A binder at this site had to accommodate several carboxylates, which are costly to bury without a polar partner, alongside helical surface rich in alanine, glycine and valine. The target was a tyrosine-specific protein phosphatase domain-containing protein from Actinomycetota, and the binder a 116-residue nanobody. All structures were modelled, and every gain, loss or lack of effect described here was a computed estimate rather than a measurement.

Target sequence: MSTWFRTYGFADVLDGLLIGAYPLDAEDVAMLEWVGVQRILNLVEDREYDFAQRGVIESALADAGIQECRLALTDYGGLSPDELEAAVQAVLAWLEEGLRTYVHCRAGWQRSAAVAAGVIALRDGIDIDDALAAVQRRKPSADPLPHQREDLRRWWEGRKPATRPRADGAR

Starting nanobody: EVQLVESGGGQVETGGSLRLSCQASGSTFSIYNMAWFRQRPGKEREFVATITASRGLTTYGSSVKGRFTISRDNAKSTVYLQMNSLKPEDTAVYYCYAYDGDTSSWGQGTQVTVSS

Predicted starting complex, target first:
Amino acid sequence: MSTWFRTYGFADVLDGLLIGAYPLDAEDVAMLEWVGVQRILNLVEDREYDFAQRGVIESALADAGIQECRLALTDYGGLSPDELEAAVQAVLAWLEEGLRTYVHCRAGWQRSAAVAAGVIALRDGIDIDDALAAVQRRKPSADPLPHQREDLRRWWEGRKPATRPRADGAR
Amino acid sequence: EVQLVESGGGQVETGGSLRLSCQASGSTFSIYNMAWFRQRPGKEREFVATITASRGLTTYGSSVKGRFTISRDNAKSTVYLQMNSLKPEDTAVYYCYAYDGDTSSWGQGTQVTVSS
């Protein structure tokens, strides 16, 4: 593994879902293959890559048979409801197919943690703050910025039916 | 900061072989992942081959796999590209590239011309 990938790492945060740093080189991709990753949701913006990094990683992913979807989220930026929804739904679709999925940003601390929290909240039907805590328990370095946490809460609240309260008959 | 100088380019006939070298200086070579890229006439620069610093793991672009071999000699601070079974489509400027996650560096390039 590269020094970068060793330093920032990756972790299982749900059965079949991992989050972490972007792979720097072909050895990092080989590690992702070895742990059984089949799909990657890549949240890194083009400007965060050296031009040559993309060519190296794309070739390594092809060799490993790992399929990548890119959905760039602004580094240190806000998380729009549409982008969060698209990212969370892409991950849920792969998990439903039984595919081991890796969600990464650059360091694996902020953007990927927020997306993973959204996935857990929807899959398990729990509050978004509890979902983020579950992510942090598995990867303690996961720490979305305060404004990203507010964006995540706003997205979560916007998904709930707003027109009438649901009767709680399942207690 | 690492500085890179390519050599070994030239003209060769179809089916021939050529070996490119890239000499590194100005920083510790052994920490850098090394790669070769090329720019064919009228095309964007494209990935050719890489070799990692840690375990020397290699990967290749699909158009060169099986014909080209990347290697490194840390004692000489040098990375090589052995090019066999050359085709006219391999005509390009070949660039050496070094990266370690924090910094990257490019060589100036060496021309390879494969005549039909």

Numbering ran sequentially along each chain, without an antibody scheme. Initially, nanobody CDR1 and CDR2 met target Asp25 to Glu27, CDR3 reached target Leu24 and Asp50, and the framework lay along target Phe51 to Asp63. Each mutant was made from and compared with the reference, the best design up to that point. All substitutions were in the nanobody.

The substitution p.Thr50Arg replaced a CDR2 threonine that rested against target Val56. The mutant was far less likely to bind, by the model, and was dropped. It could not be placed reliably on the target, perhaps because arginine was too large for the space beside the valine.

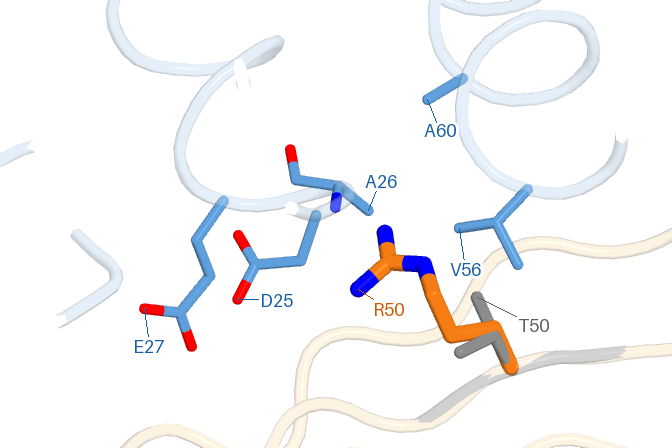
p.Thr50Arg overlaid on the reference pose near target Val56, with the old side chain gray, the new one orange and target residues blue. Each close-up shows one of several predicted models, with close polar atoms joined by dashes; a bond that most other predictions lack is treated as absent in the text.

In CDR2, p.Arg55Met and p.Leu57Ile were introduced together. Arg55 had lain against target Glu27 and made a backbone hydrogen bond to it, while Leu57 touched target Ala26 and Glu27. This mutant greatly outperformed the reference in silico and replaced it. Met55 preserved the arginine's contacts, and Ile57 touched only Glu27. Nanobody Ser54 gained a backbone hydrogen bond to Glu27, whereas Asn33 lost its packing against target Asp25 and Ser104 its bond to target Asp50. Arg55 had formed no salt bridge, so its charge may have been dispensable, but neither substitution could be credited alone.

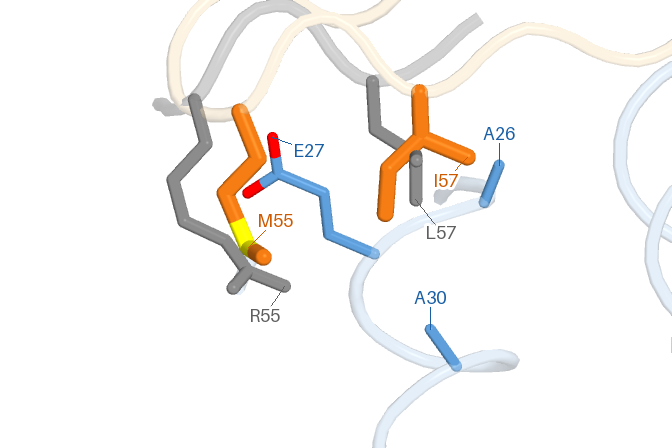
p.Arg55Met and p.Leu57Ile with target Ala26, Glu27 and Ala30.

CDR3 Tyr97, which by then leaned only on target Ala52, was changed by p.Tyr97Gln. By the model, the mutant was more likely to bind, and it became the reference. Gln97 hydrogen-bonded to target Gln53, although framework Phe37 lost contact with target Phe51. An amide, able to both donate and accept hydrogen bonds, plausibly suited the neighboring glutamine better than the ring had.

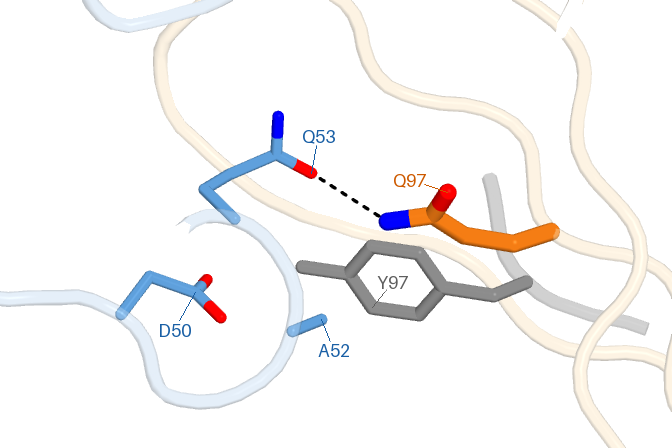
p.Tyr97Gln with target Asp50, Ala52 and Gln53.

With p.Gly101Leu, a side chain was added where CDR3 had only grazed target Leu24. The mutant underperformed in silico and was set aside. Leu101 did reach target Trp4, so the contacts did not explain the decline; the loop may have needed glycine's backbone freedom.

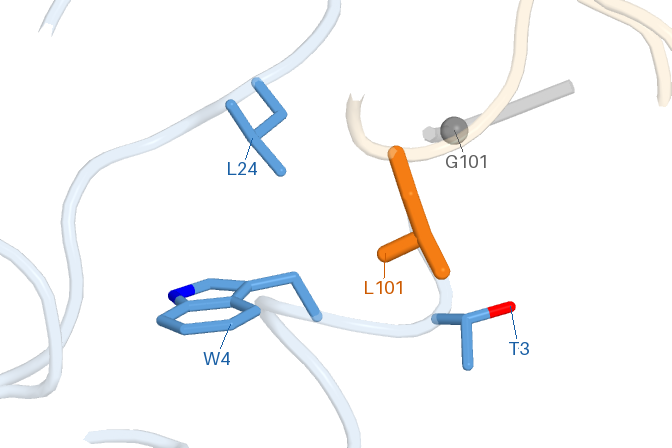
p.Gly101Leu with target Thr3, Trp4 and Leu24.

The substitution p.Thr59Asp altered a CDR2 residue that touched target Ala60 and hydrogen-bonded to target Asp63 and the backbone of target Ser59. Binding became much less likely, by the model, and the threonine was kept. No dependable complex emerged, consistent with repulsion when a carboxylate replaced a hydroxyl beside Asp63.

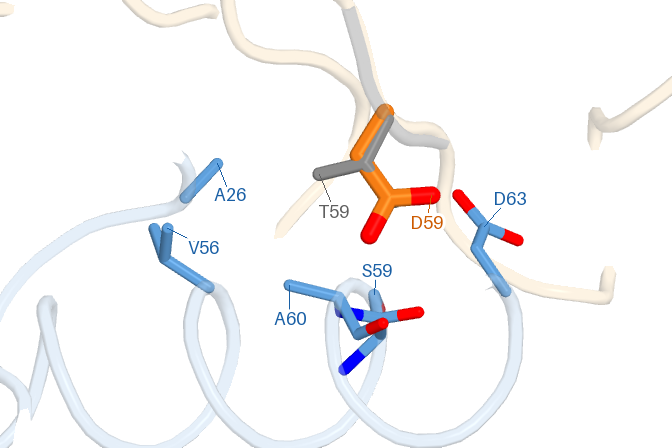
p.Thr59Asp overlaid on the reference pose near target Ser59, Ala60 and Asp63.

The same threonine, with the same contacts, received the opposite charge in p.Thr59Arg. This mutant underperformed the reference in silico and was not retained. Arg59 lay against target Ala60 and formed a salt bridge with target Asp63, and nanobody Ser104 regained its bond to target Asp50. The bond to the target's Ser59 backbone was gone, however, suggesting that charge pairing could not replace the close fit of a short hydroxyl side chain.

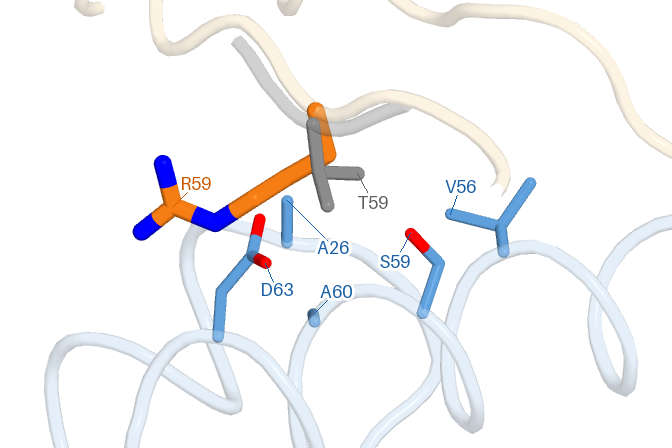
p.Thr59Arg with target Ser59, Ala60 and Asp63.

At CDR2 Gly56, in only marginal contact with target Glu27, the substitution was p.Gly56Asn. The mutant was about as likely to bind, by the model, and the reference stood. Asn56 remained just as peripheral, apparently adding little and disturbing little.

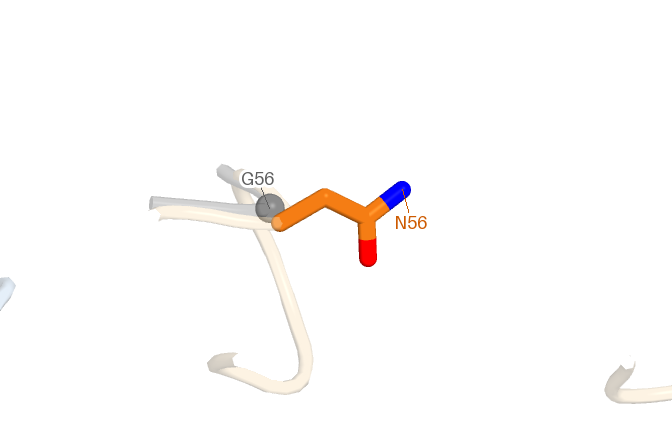
p.Gly56Asn, with no target residue close enough to be drawn.

The substitution p.Ser54Lys changed a CDR2 serine whose backbone hydrogen-bonded to target Glu27. In silico, the mutant underperformed by a wide margin and was discarded. Its position on the target was uncertain. Despite the complementary charge, lysine may have crowded or reshaped the turn that presented the backbone to the glutamate.

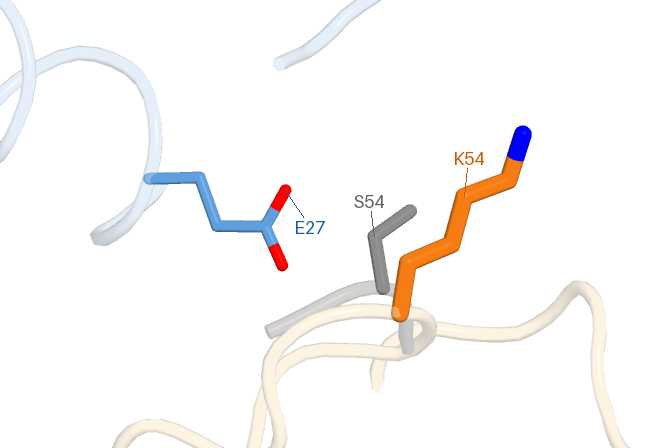
p.Ser54Lys overlaid on the reference pose near target Glu27.

One mutant combined p.Thr59Pro, at the threonine contacting target Ser59, Ala60 and Asp63, with p.Gly101His, at the glycine skirting target Leu24. It was far less likely to bind, by the model, and neither substitution was kept. No arrangement was predicted with confidence. Proline lacks both a hydroxyl and a backbone NH, and histidine could have constrained CDR3, so either might have been responsible.

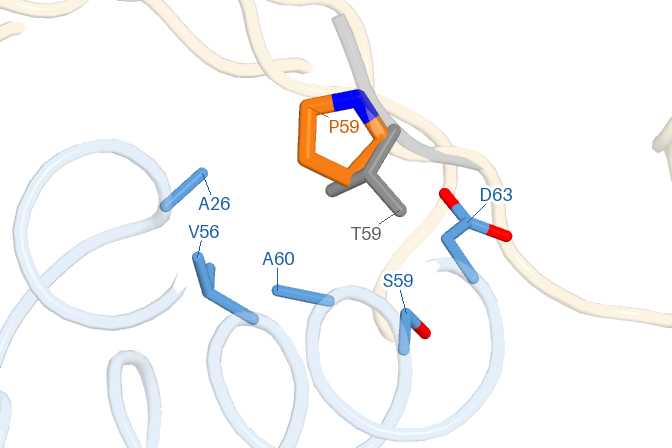
p.Thr59Pro overlaid on the reference pose near target Ser59, Ala60 and Asp63.

The pair p.Gly56Tyr and p.Tyr99His altered the glycine at the fringe of target Glu27 and a CDR3 tyrosine lying against target Gln53. The reference far outperformed this mutant in silico and was retained. The mutant had no well-defined placement, possibly because a smaller ring covered Gln53 poorly or a bulky one strained CDR2.

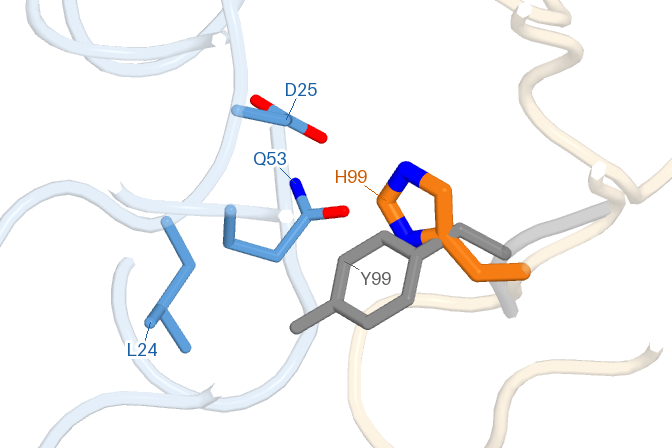
p.Tyr99His overlaid on the reference pose near target Leu24, Asp25 and Gln53.

In another mutant, p.Asn33Ile replaced the CDR1 asparagine hydrogen-bonded to target Asp25, and p.Gly56Ile the glycine near target Glu27. By the model, the chance of binding fell sharply, and both were rejected. The complex could not be modelled reliably. Ile33 may have left the carboxylate without a partner, although a β-branched residue could also have distorted the turn at position 56.

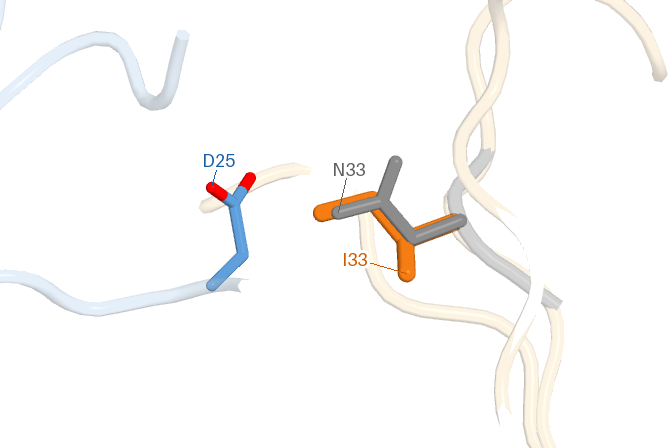
p.Asn33Ile overlaid on the reference pose near target Asp25.

The substitution p.Gln97Leu exchanged the CDR3 amide bonded to target Gln53 for a hydrocarbon of similar size. The mutant underperformed in silico, so glutamine stayed. Leu97 scarcely reached target Ala52. Nanobody Tyr99 and Trp106 lost their contacts with target Gln53 and Ala52, respectively, while Ile57 gained one with target Ala26. Together with the tyrosine result, this suggested that the amide helped to seat CDR3.

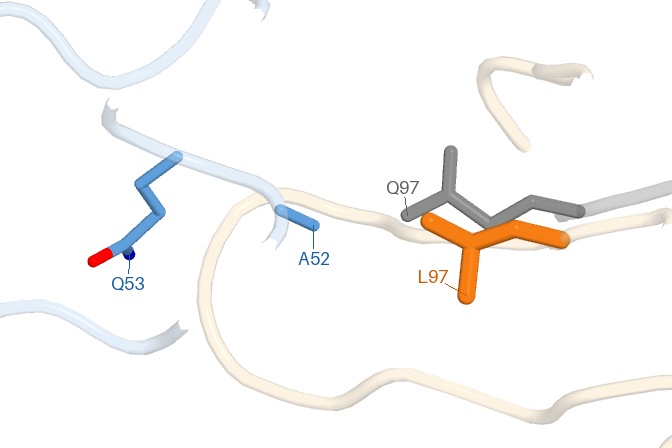
p.Gln97Leu with target Ala52 and Gln53.

The substitutions p.Thr52Tyr and p.Tyr99Asn were then paired. CDR2 Thr52 had nestled against target Ala26 and Glu27, hydrogen-bonding to the latter, and Tyr99 had covered target Gln53. The mutant was much less likely to bind, by the model, and was abandoned. No trustworthy pose was found; crowding at Glu27 and loss of the CDR3 ring were both plausible causes.

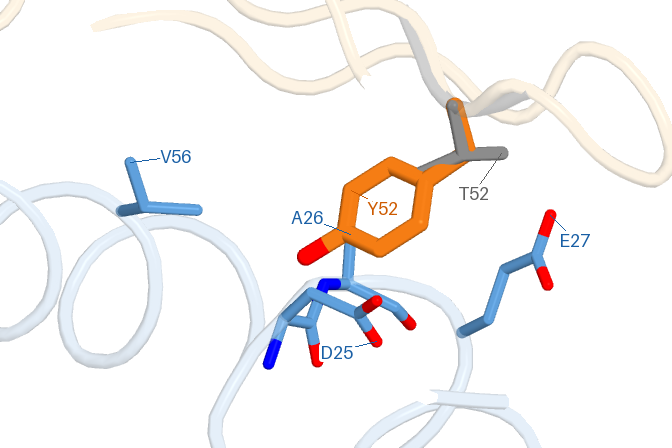
p.Thr52Tyr overlaid on the reference pose near target Asp25, Ala26 and Glu27.

A further mutant carried p.Gly56Gln, at the edge of target Glu27, and p.Ser104Glu, at a CDR3 serine that brushed target Asp50 and Gln53. It heavily underperformed in silico, leaving the reference unchanged. Its binding mode was unresolved. Repulsion between Glu104 and target Asp50 was a reasonable explanation, though a contribution from Gln56 could not be excluded.

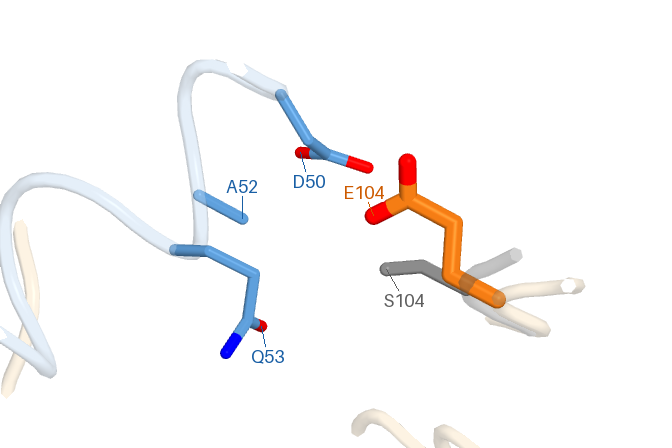
p.Ser104Glu overlaid on the reference pose near target Asp50, Ala52 and Gln53.

With p.Thr50Phe, an aromatic ring replaced the CDR2 threonine, by then only lightly touching target Val56. The model rated this mutant far less likely to bind, and it was not carried forward. Like the arginine mutant, it had no credible placement, pointing to limited room rather than charge as the shared problem.

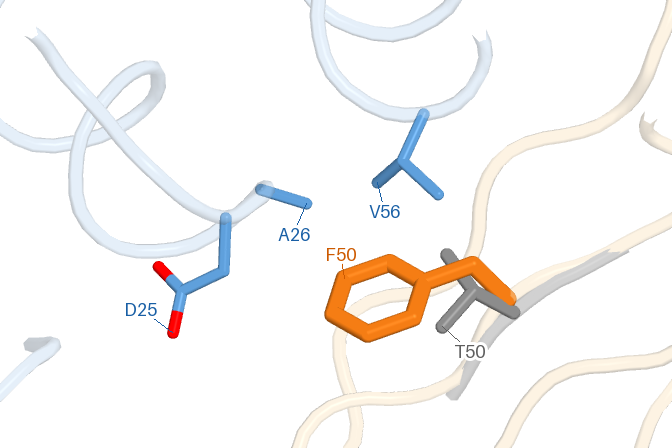
p.Thr50Phe overlaid on the reference pose near target Asp25, Ala26 and Val56.

The substitution p.Asp100Glu lengthened a CDR3 side chain that had no persistent target contact. The mutant outperformed the reference in silico and was adopted. Glu100 hydrogen-bonded to both the side chain and the backbone of target Thr3. In addition, nanobody Asp102 formed a salt bridge with target Arg106, and Ile57 touched target Ala26. The extra methylene probably brought the carboxylate within reach of Thr3, which may have helped position the loop.

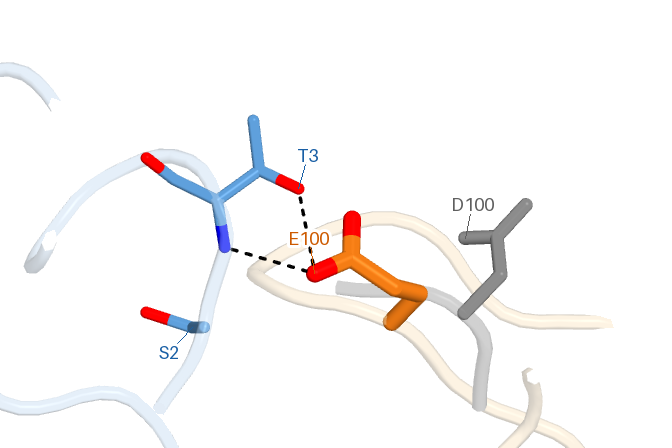
p.Asp100Glu with target Ser2 and Thr3.

The best design overall therefore carried p.Arg55Met, p.Leu57Ile, p.Tyr97Gln and p.Asp100Glu. It far outperformed the starting nanobody in silico, and its interface was predicted with confidence. That model no longer showed the Gln97 hydrogen bond, and nanobody Thr59 retained only packing against target Ser59, so explanations based on their hydrogen bonds remained tentative.

Final nanobody: EVQLVESGGGQVETGGSLRLSCQASGSTFSIYNMAWFRQRPGKEREFVATITASMGITTYGSSVKGRFTISRDNAKSTVYLQMNSLKPEDTAVYYCQAYEGDTSSWGQGTQVTVSS

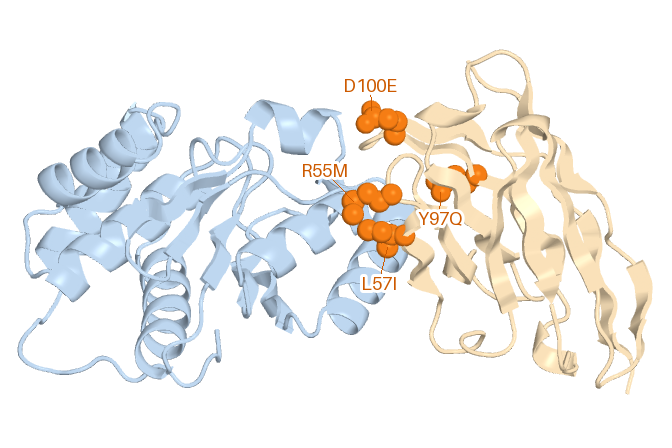
The whole final complex, with the target pale blue, the nanobody pale orange and side chains differing from the start as orange spheres.

Overall, the predictions favored meeting target Asp25 and Glu27 with neutral hydrogen-bonding groups: nanobody Asn33, Thr52 and the backbone at positions 54 and 55, with nonpolar Met55 and Ile57 alongside. Framework Phe37, Phe47 and Trp106 covered the helical surface at target Ala52, Gly55, Val56 and Ser59, and nanobody Lys65 paired with target Asp63, although these framework positions were never varied. In CDR3, the favored arrangement had an amide at 97, tyrosine at 99 against target Gln53, a glutamate at 100 long enough to reach target Thr3, and aspartate at 102 facing target Arg106.

The predictions also favored keeping nanobody Thr50, Ser54, Thr59 and Gly101, while position 56 tolerated asparagine. They argued against bulk at 50, lysine at 54, either charge at 59, leucine at 97 or 101 and, less certainly, a carboxylate near target Asp50. Although the site was acidic, none of the added arginines or lysines improved predicted binding; side-chain size and hydrogen-bond placement appeared to matter more.